The target is a nucleotidyltransferase domain-containing protein from Chloroflexota.

Target sequence: MPNQTVQQAIQMMVERLVARFDPEQIILFGSQARESANPASDVDLLVIMPFSGSKRAKQLEMRVALRDITIPKDIILATPDEVTRRRDIVGTIIRPALREGKVLYARSPE

Starting nanobody, numbered sequentially along the chain: QVQLVESGGGLVQVGGSLRLSCVVSGSVPDDYPVGWYRQAPGKRREMVADIFTYGFIKYAGSVKGRFTISRDNAKKTSYLQMNNVKPEDTGVYYCRLVTLPEYWGQGTQVTVSS

In silico complex, binder last:
Amino acid sequence: MPNQTVQQAIQMMVERLVARFDPEQIILFGSQARESANPASDVDLLVIMPFSGSKRAKQLEMRVALRDITIPKDIILATPDEVTRRRDIVGTIIRPALREGKVLYARSPE
Amino acid sequence: QVQLVESGGGLVQVGGSLRLSCVVSGSVPDDYPVGWYRQAPGKRREMVADIFTYGFIKYAGSVKGRFTISRDNAKKTSYLQMNNVKPEDTGVYYCRLVTLPEYWGQGTQVTVSS
Repeated sequence: MPNQTVQQAIQMMVERLVARFDPEQIILFGSQARESANPASDVDLLVIMPFSGSKRAKQLEMRVALRDITIPKDIILATPDEVTRRRDIVGTIIRPALREGKVLYARSPE
Repeated sequence: QVQLVESGGGLVQVGGSLRLSCVVSGSVPDDYPVGWYRQAPGKRREMVADIFTYGFIKYAGSVKGRFTISRDNAKKTSYLQMNNVKPEDTGVYYCRLVTLPEYWGQGTQVTVSS
């Protein structure tokens, strides 16, 4: 049975990331995306959006925005172009996230 | 293979109500975002309502308070309850499954008459 606290935290993170960063898509991957997830496992989020400047700086901005949500988490930022280039490349984080992940949010198509 | 079948469209009078259904067939995860979209004559397709995982729901401003999106995961069905409909609600309504890859239904016509 999934941990209700983890589910609530994931929902809070998604809502805040959407409100503050307007991402195109957020995908849950890794152990929390699997049926047998350990409640103590990190929450791994792939956040897909365009951005300018440093990926590391933008990821830090996101982590700061979520710092009051105390569950272990990992935020991986990628641009849509990176996703397109890497979705079929073995060894990337992107490929397993797209193949095994669970879409938590997607922006409305135009 | 995944198929989405919308139903419940038709003619409805201004101020009336209509309920749309979208049944998913095929092998899909039970926990995925589901949405309803519409395309009015002469306009681009627009979001009406989305249910994301873990209960996060968004509505277009123009339908908030009048339309309600819901789902029954056991029946693989989503619903759009349309109340107090207006002429601007006329259009083709599509359901969307936001999976990897995403899927769309064929659309169902809703026509609001005075």

All structures and binding outcomes here are predictions from modeled interfaces, not measurements.

What happens with the swap Leu100→Tyr in the binder's CDR3 loop, where leucine rests against the target's Ile27, Leu98 and Val103?

Prediction: The variant is expected to be a weaker binder than its parent, the best design so far. The model cannot place it reliably on the target. A broad, rigid ring may fit poorly where leucine sat.

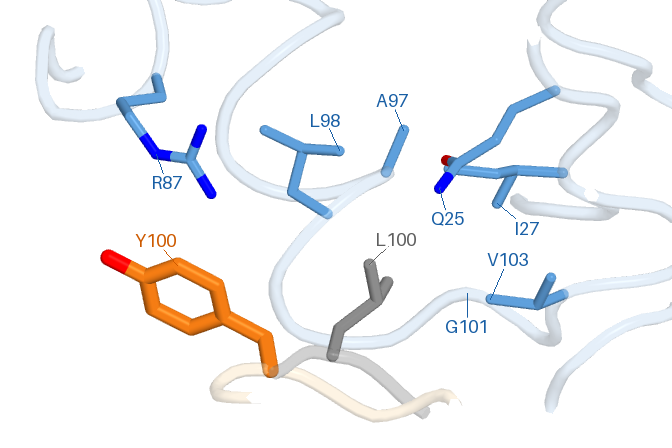
Leu100→Tyr near target Ile27, Leu98 and Val103, with the old side chain gray, the new one orange and target residues blue. Each close-up shows one of several predicted models, with close polar atoms joined by dashes; only those that persist from model to model count as bonds in the text.

The binder's Arg96, also in CDR3, lies against Pro109 in the target's tail. How does Arg96→Trp fare?

Prediction: It comes out behind, with no dependable binding arrangement. Aromatic rings often pair well with proline, but this spot may need arginine's flexibility or polar tip.

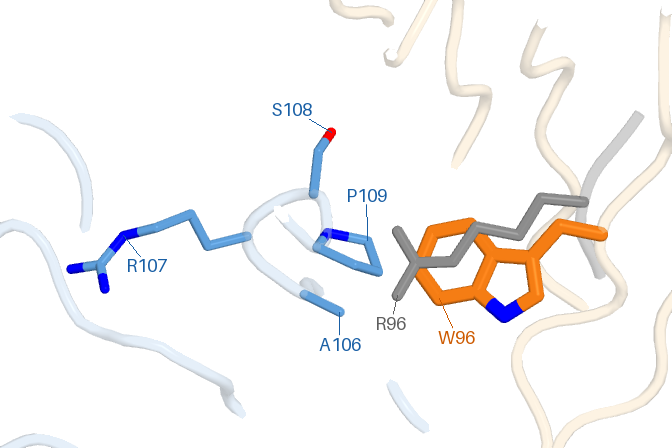
Arg96→Trp beside target Arg107, Ser108 and Pro109.

Pro101 in the binder's CDR3 makes no lasting contact with the target. What does Pro101→Asp do?

Prediction: The swap is predicted to be advantageous, and this variant becomes the parent. Asp101 makes no lasting contact either, but the binder's Tyr32 now meets target Lys102 and Val103, and its Thr53 hydrogen-bonds to the Val103 backbone. Removing proline's backbone constraint may let the loops settle differently.

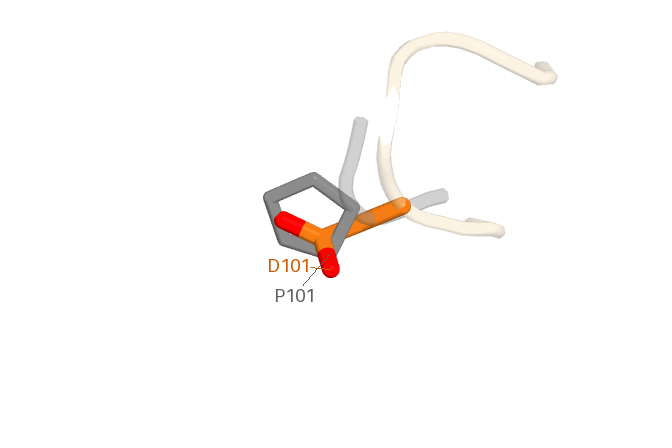
Pro101→Asp, with no target residue close enough to show.

What about Thr99→Asp, at a CDR3 position that only grazes target Val103?

Prediction: This variant falls far behind, and its position on the target becomes uncertain. A charge may be costly beside the nonpolar valine, or threonine's branched side chain may help shape the loop.

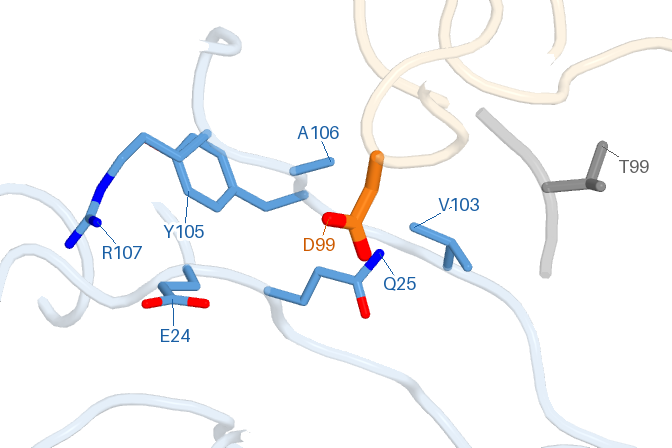
Thr99→Asp, overlaid on the parent's pose, near target Glu24, Gln25 and Val103.

In CDR2, the binder's Phe56 covers Val14, Glu15 and Val18 on a target helix and Tyr105 on a target strand. What follows from adding a hydroxyl with Phe56→Tyr?

Prediction: A weaker binder is expected. The ring keeps all those partners, but the binder's Tyr32 loses target Lys102 and its Tyr54 loses target Pro2. Accommodating the hydroxyl at this largely hydrophobic patch may shift the binder a little.

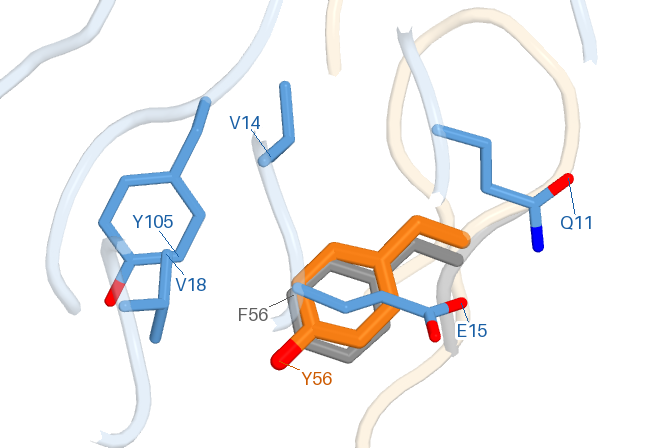
Phe56→Tyr among target Val14, Glu15, Val18 and Tyr105.

How does the same patch respond to Phe56→Asn, which trades the ring for a small amide?

Prediction: The swap is predicted to be severely damaging, and no convincing complex emerges. Asparagine probably cannot cover the valines and tyrosine. Taken together, the two swaps suggest that this site prefers a large, wholly nonpolar side chain.

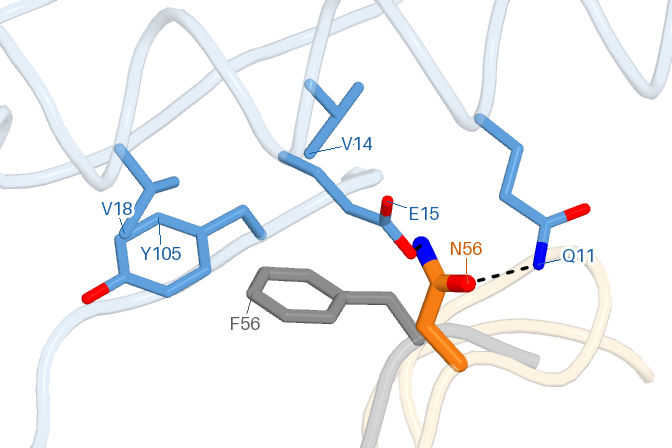
Phe56→Asn facing target Val14, Glu15, Val18 and Tyr105.

Tyr32 in the binder's CDR1 leans on target Lys102 and Val103. Where does Tyr32→Lys leave the design?

Prediction: Behind the parent. The new lysine only brushes target Gly101, Lys102 and Val103. It offers no flat packing surface, and its positive charge may be unwelcome near the target's own lysine.

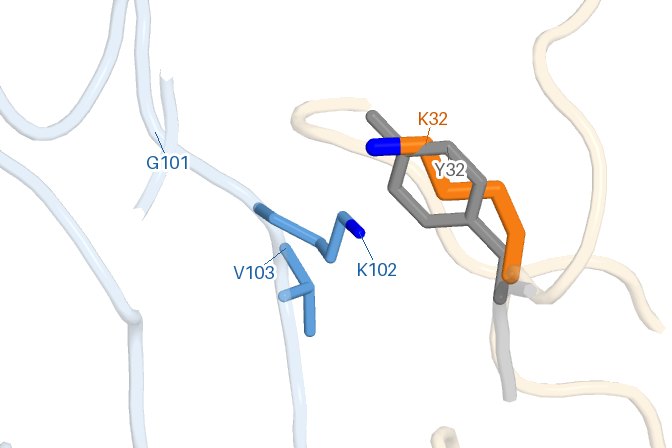
Tyr32→Lys beside target Gly101, Lys102 and Val103.

In the current parent, the binder's Arg96 both touches target Pro109 and hydrogen-bonds to the backbone of target Arg107. What is the effect of Arg96→Phe?

Prediction: The variant is expected to be a much weaker binder, and the model finds no trustworthy placement for it. Phenylalanine's side chain cannot donate that hydrogen bond. Since tryptophan also fared poorly, arginine's long polar reach seems to suit the tail better than a ring.

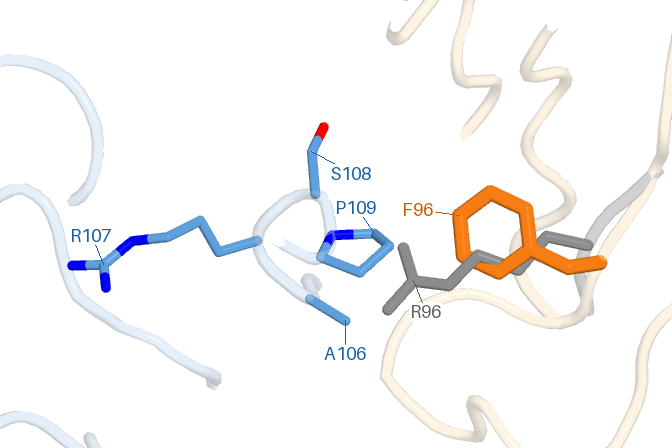
Arg96→Phe, overlaid on the parent's pose, near target Arg107, Ser108 and Pro109.

The binder's Leu100 now sits against Leu98 and Arg99 in a target helix. How does Leu100→Arg compare?

Prediction: It comes out ahead and is the new parent. Arg100 hydrogen-bonds to the backbone of both target residues and lies along Arg99, although the binder's Tyr32 loses target Val103 and its Met47 loses target Ser108. Backbone carbonyls at the end of a helix are good partners for arginine, whose flexible chain can probably reach them where tyrosine's stiff ring could not.

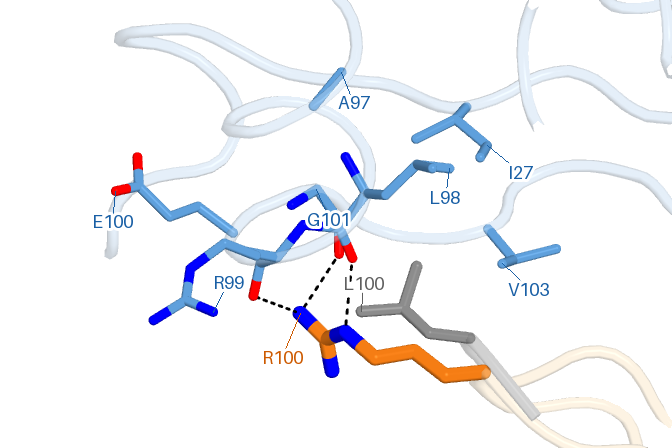
Leu100→Arg next to target Leu98, Arg99 and Val103.

With Arg100 beside it, the binder's Thr99 still just skims target Val103. What does Thr99→Asp do in this setting?

Prediction: It is predicted to be damaging, though less so than before. Asp99 presses against Val103, the binder's Met47 regains target Ser108, and its Phe52 picks up target Leu104 and Ala106. However, the binder's Pro33 leaves Val103, and its Thr53 loses both target Lys102 and a backbone-to-backbone hydrogen bond with Leu104. The new packing apparently does not make up for that loosened hold on the strand.

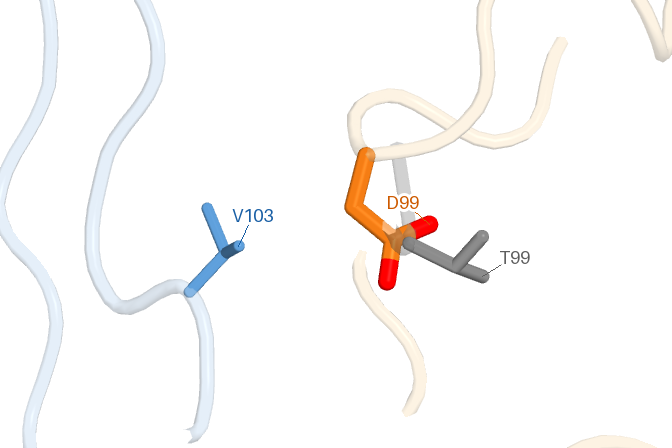
Thr99→Asp beside target Val103.

Phe52 in the binder's CDR2 rests on target Tyr105. What comes of Phe52→Leu?

Prediction: The variant lands far behind, without a well-defined binding mode. Leucine is also hydrophobic, so the ring's size and flat shape are probably what count against the tyrosine.

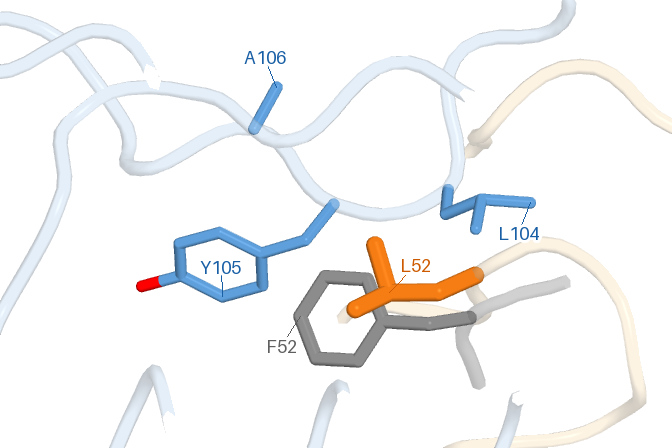
Phe52→Leu near target Leu104, Tyr105 and Ala106.

Val34 in the binder's CDR1 has no persistent partner on the target. What does an extra carbon do in Val34→Ile?

Prediction: This variant is expected to be a stronger binder and takes over as the parent. Ile34 has no persistent target partner either, so the contacts do not explain the gain. Better packing within the nanobody is one possibility.

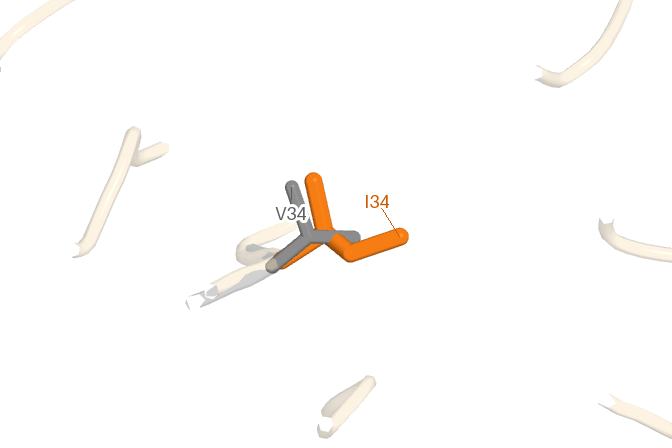
Val34→Ile, with no target residue near enough to be drawn.

The binder's Pro29, in the same loop, likewise lacks a steady target contact. How does Pro29→Ser turn out?

Prediction: It comes out behind. Serine makes no steady contact either, leaving the cause unclear, though proline may help hold CDR1 in shape.

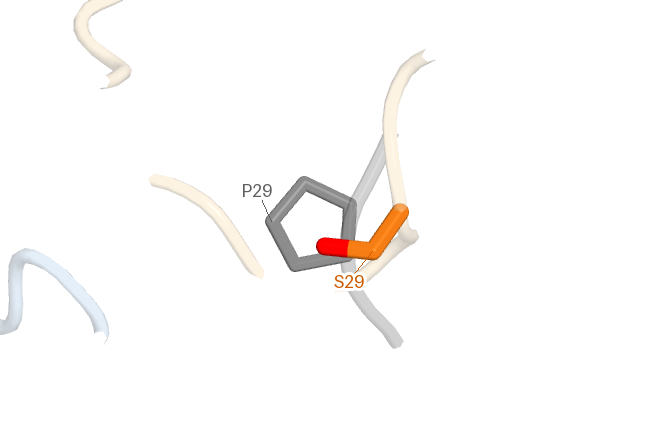
Pro29→Ser, with no target residue within drawing range.

Further along CDR1, the binder's Pro33 nestles against target Val103. What happens with Pro33→Asp?

Prediction: The swap is predicted to be highly damaging, and the binder can no longer be positioned with confidence. Unlike the proline at binder position 101, this one touches the target, and aspartate likely puts a charge where a compact nonpolar ring fitted.

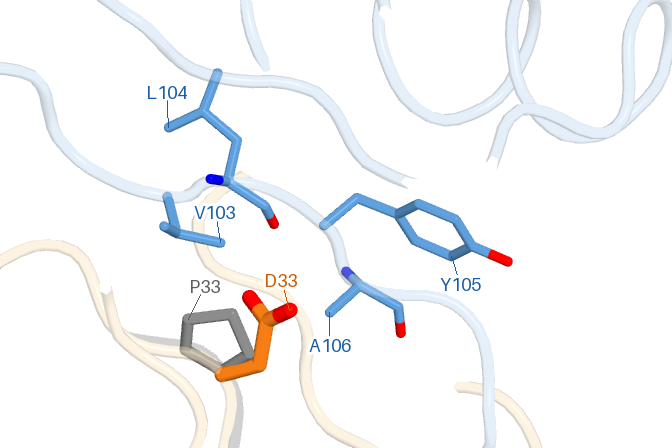
Pro33→Asp, overlaid on the parent's pose, near target Val103, Leu104 and Tyr105.

Tyr54 in the binder's CDR2 spans Gln7 and Ile10 on a target helix and Leu104 on the strand. What is the result of Tyr54→Ser?

Prediction: A far weaker binder is expected, with no reliable docking arrangement. Serine keeps a hydroxyl but is probably too short to bridge helix and strand or to shield their nonpolar side chains.

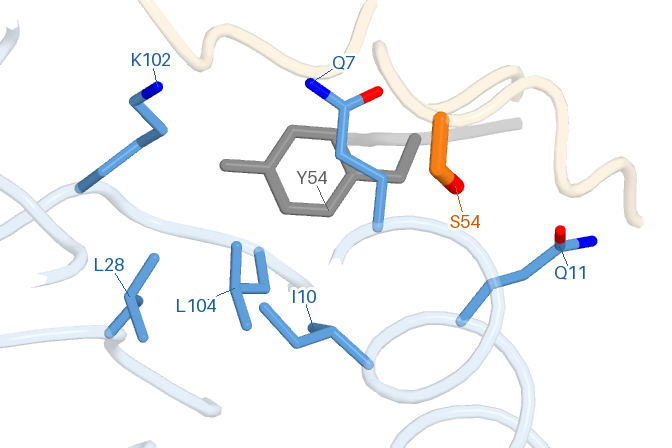
Tyr54→Ser, overlaid on the parent's pose, near target Gln7, Ile10 and Leu104.

The binder's Asp30, in CDR1, forms a salt bridge with target Lys102. How does Asp30→Glu, with the same charge on a longer arm, perform?

Prediction: It falls behind the parent. The salt bridge disappears, and Glu30 makes only glancing contact with target Met1. The pairing seems to depend on side-chain length as well as charge.

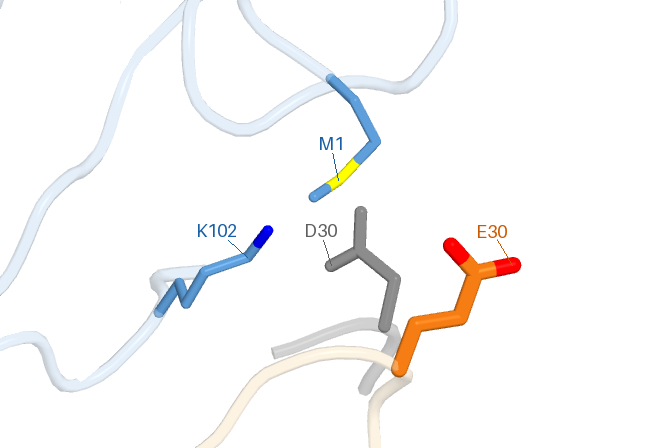
Asp30→Glu with target Met1 and Lys102.

Lys58 in the binder's CDR2 lightly touches target Val18 and Tyr105. What does Lys58→Tyr bring?

Prediction: It comes out far behind, and the modeled complex is too uncertain to read. The lysine's faint contacts do not explain so large a drop, though a ring might crowd the patch that the binder's Phe56 already occupies.

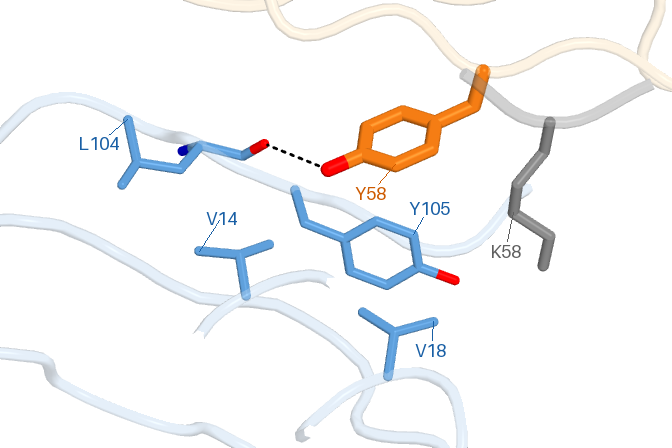
Lys58→Tyr near target Val14, Val18 and Tyr105.

The best design overall carries Pro101→Asp, Leu100→Arg and Val34→Ile. It is expected to be a much stronger binder than the starting nanobody, and its interface is modeled with moderate confidence.

Final sequence: QVQLVESGGGLVQVGGSLRLSCVVSGSVPDDYPIGWYRQAPGKRREMVADIFTYGFIKYAGSVKGRFTISRDNAKKTSYLQMNNVKPEDTGVYYCRLVTRDEYWGQGTQVTVSS

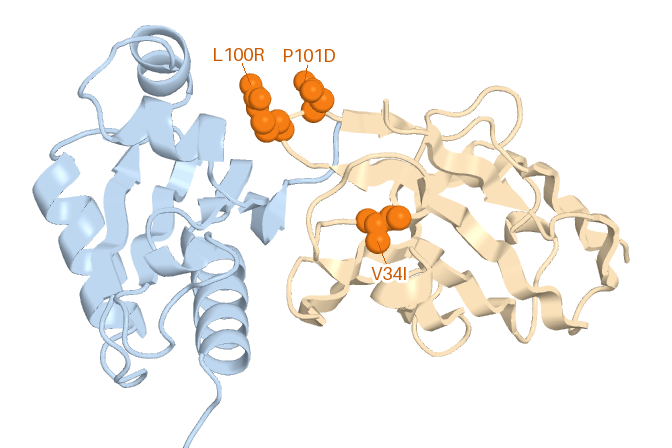
The final complex, with the target pale blue, the binder pale orange and the side chains that differ from the start shown as orange spheres.

The predictions favor a binder that follows the target's strand from Lys102 to Ala106 and covers the adjacent helix from Gln7 to Val18. CDR2 carries much of that interface with aromatic rings: Phe52 on target Tyr105, Tyr54 across target Gln7, Ile10 and Leu104, and Phe56 over target Val14, Glu15, Val18 and Tyr105. In CDR1, they favor a compact nonpolar Pro33 against target Val103, a short acidic Asp30 for target Lys102, and tyrosine over lysine at position 32.

At the target's tail, the binder's Arg96 supplies a flexible hydrogen-bond donor for the Arg107 backbone. The binder's Thr53 hydrogen-bonds to the strand's backbone, Val98 meets target Ala106, and framework residues Tyr37 and Trp104 flank target Pro109, though none of these was swapped.

Arginine is preferred at binder position 100, although its backbone hydrogen bonds are not among the steady contacts in the final model. Ile34, Asp101 and Pro29 are also favored, presumably by shaping the binder itself. The predictions argue against shrinking the CDR2 rings, adding a hydroxyl at binder position 56, placing aspartate at 33 or 99, lengthening the acid at 30, and introducing aromatic rings at 58, 96 or 100.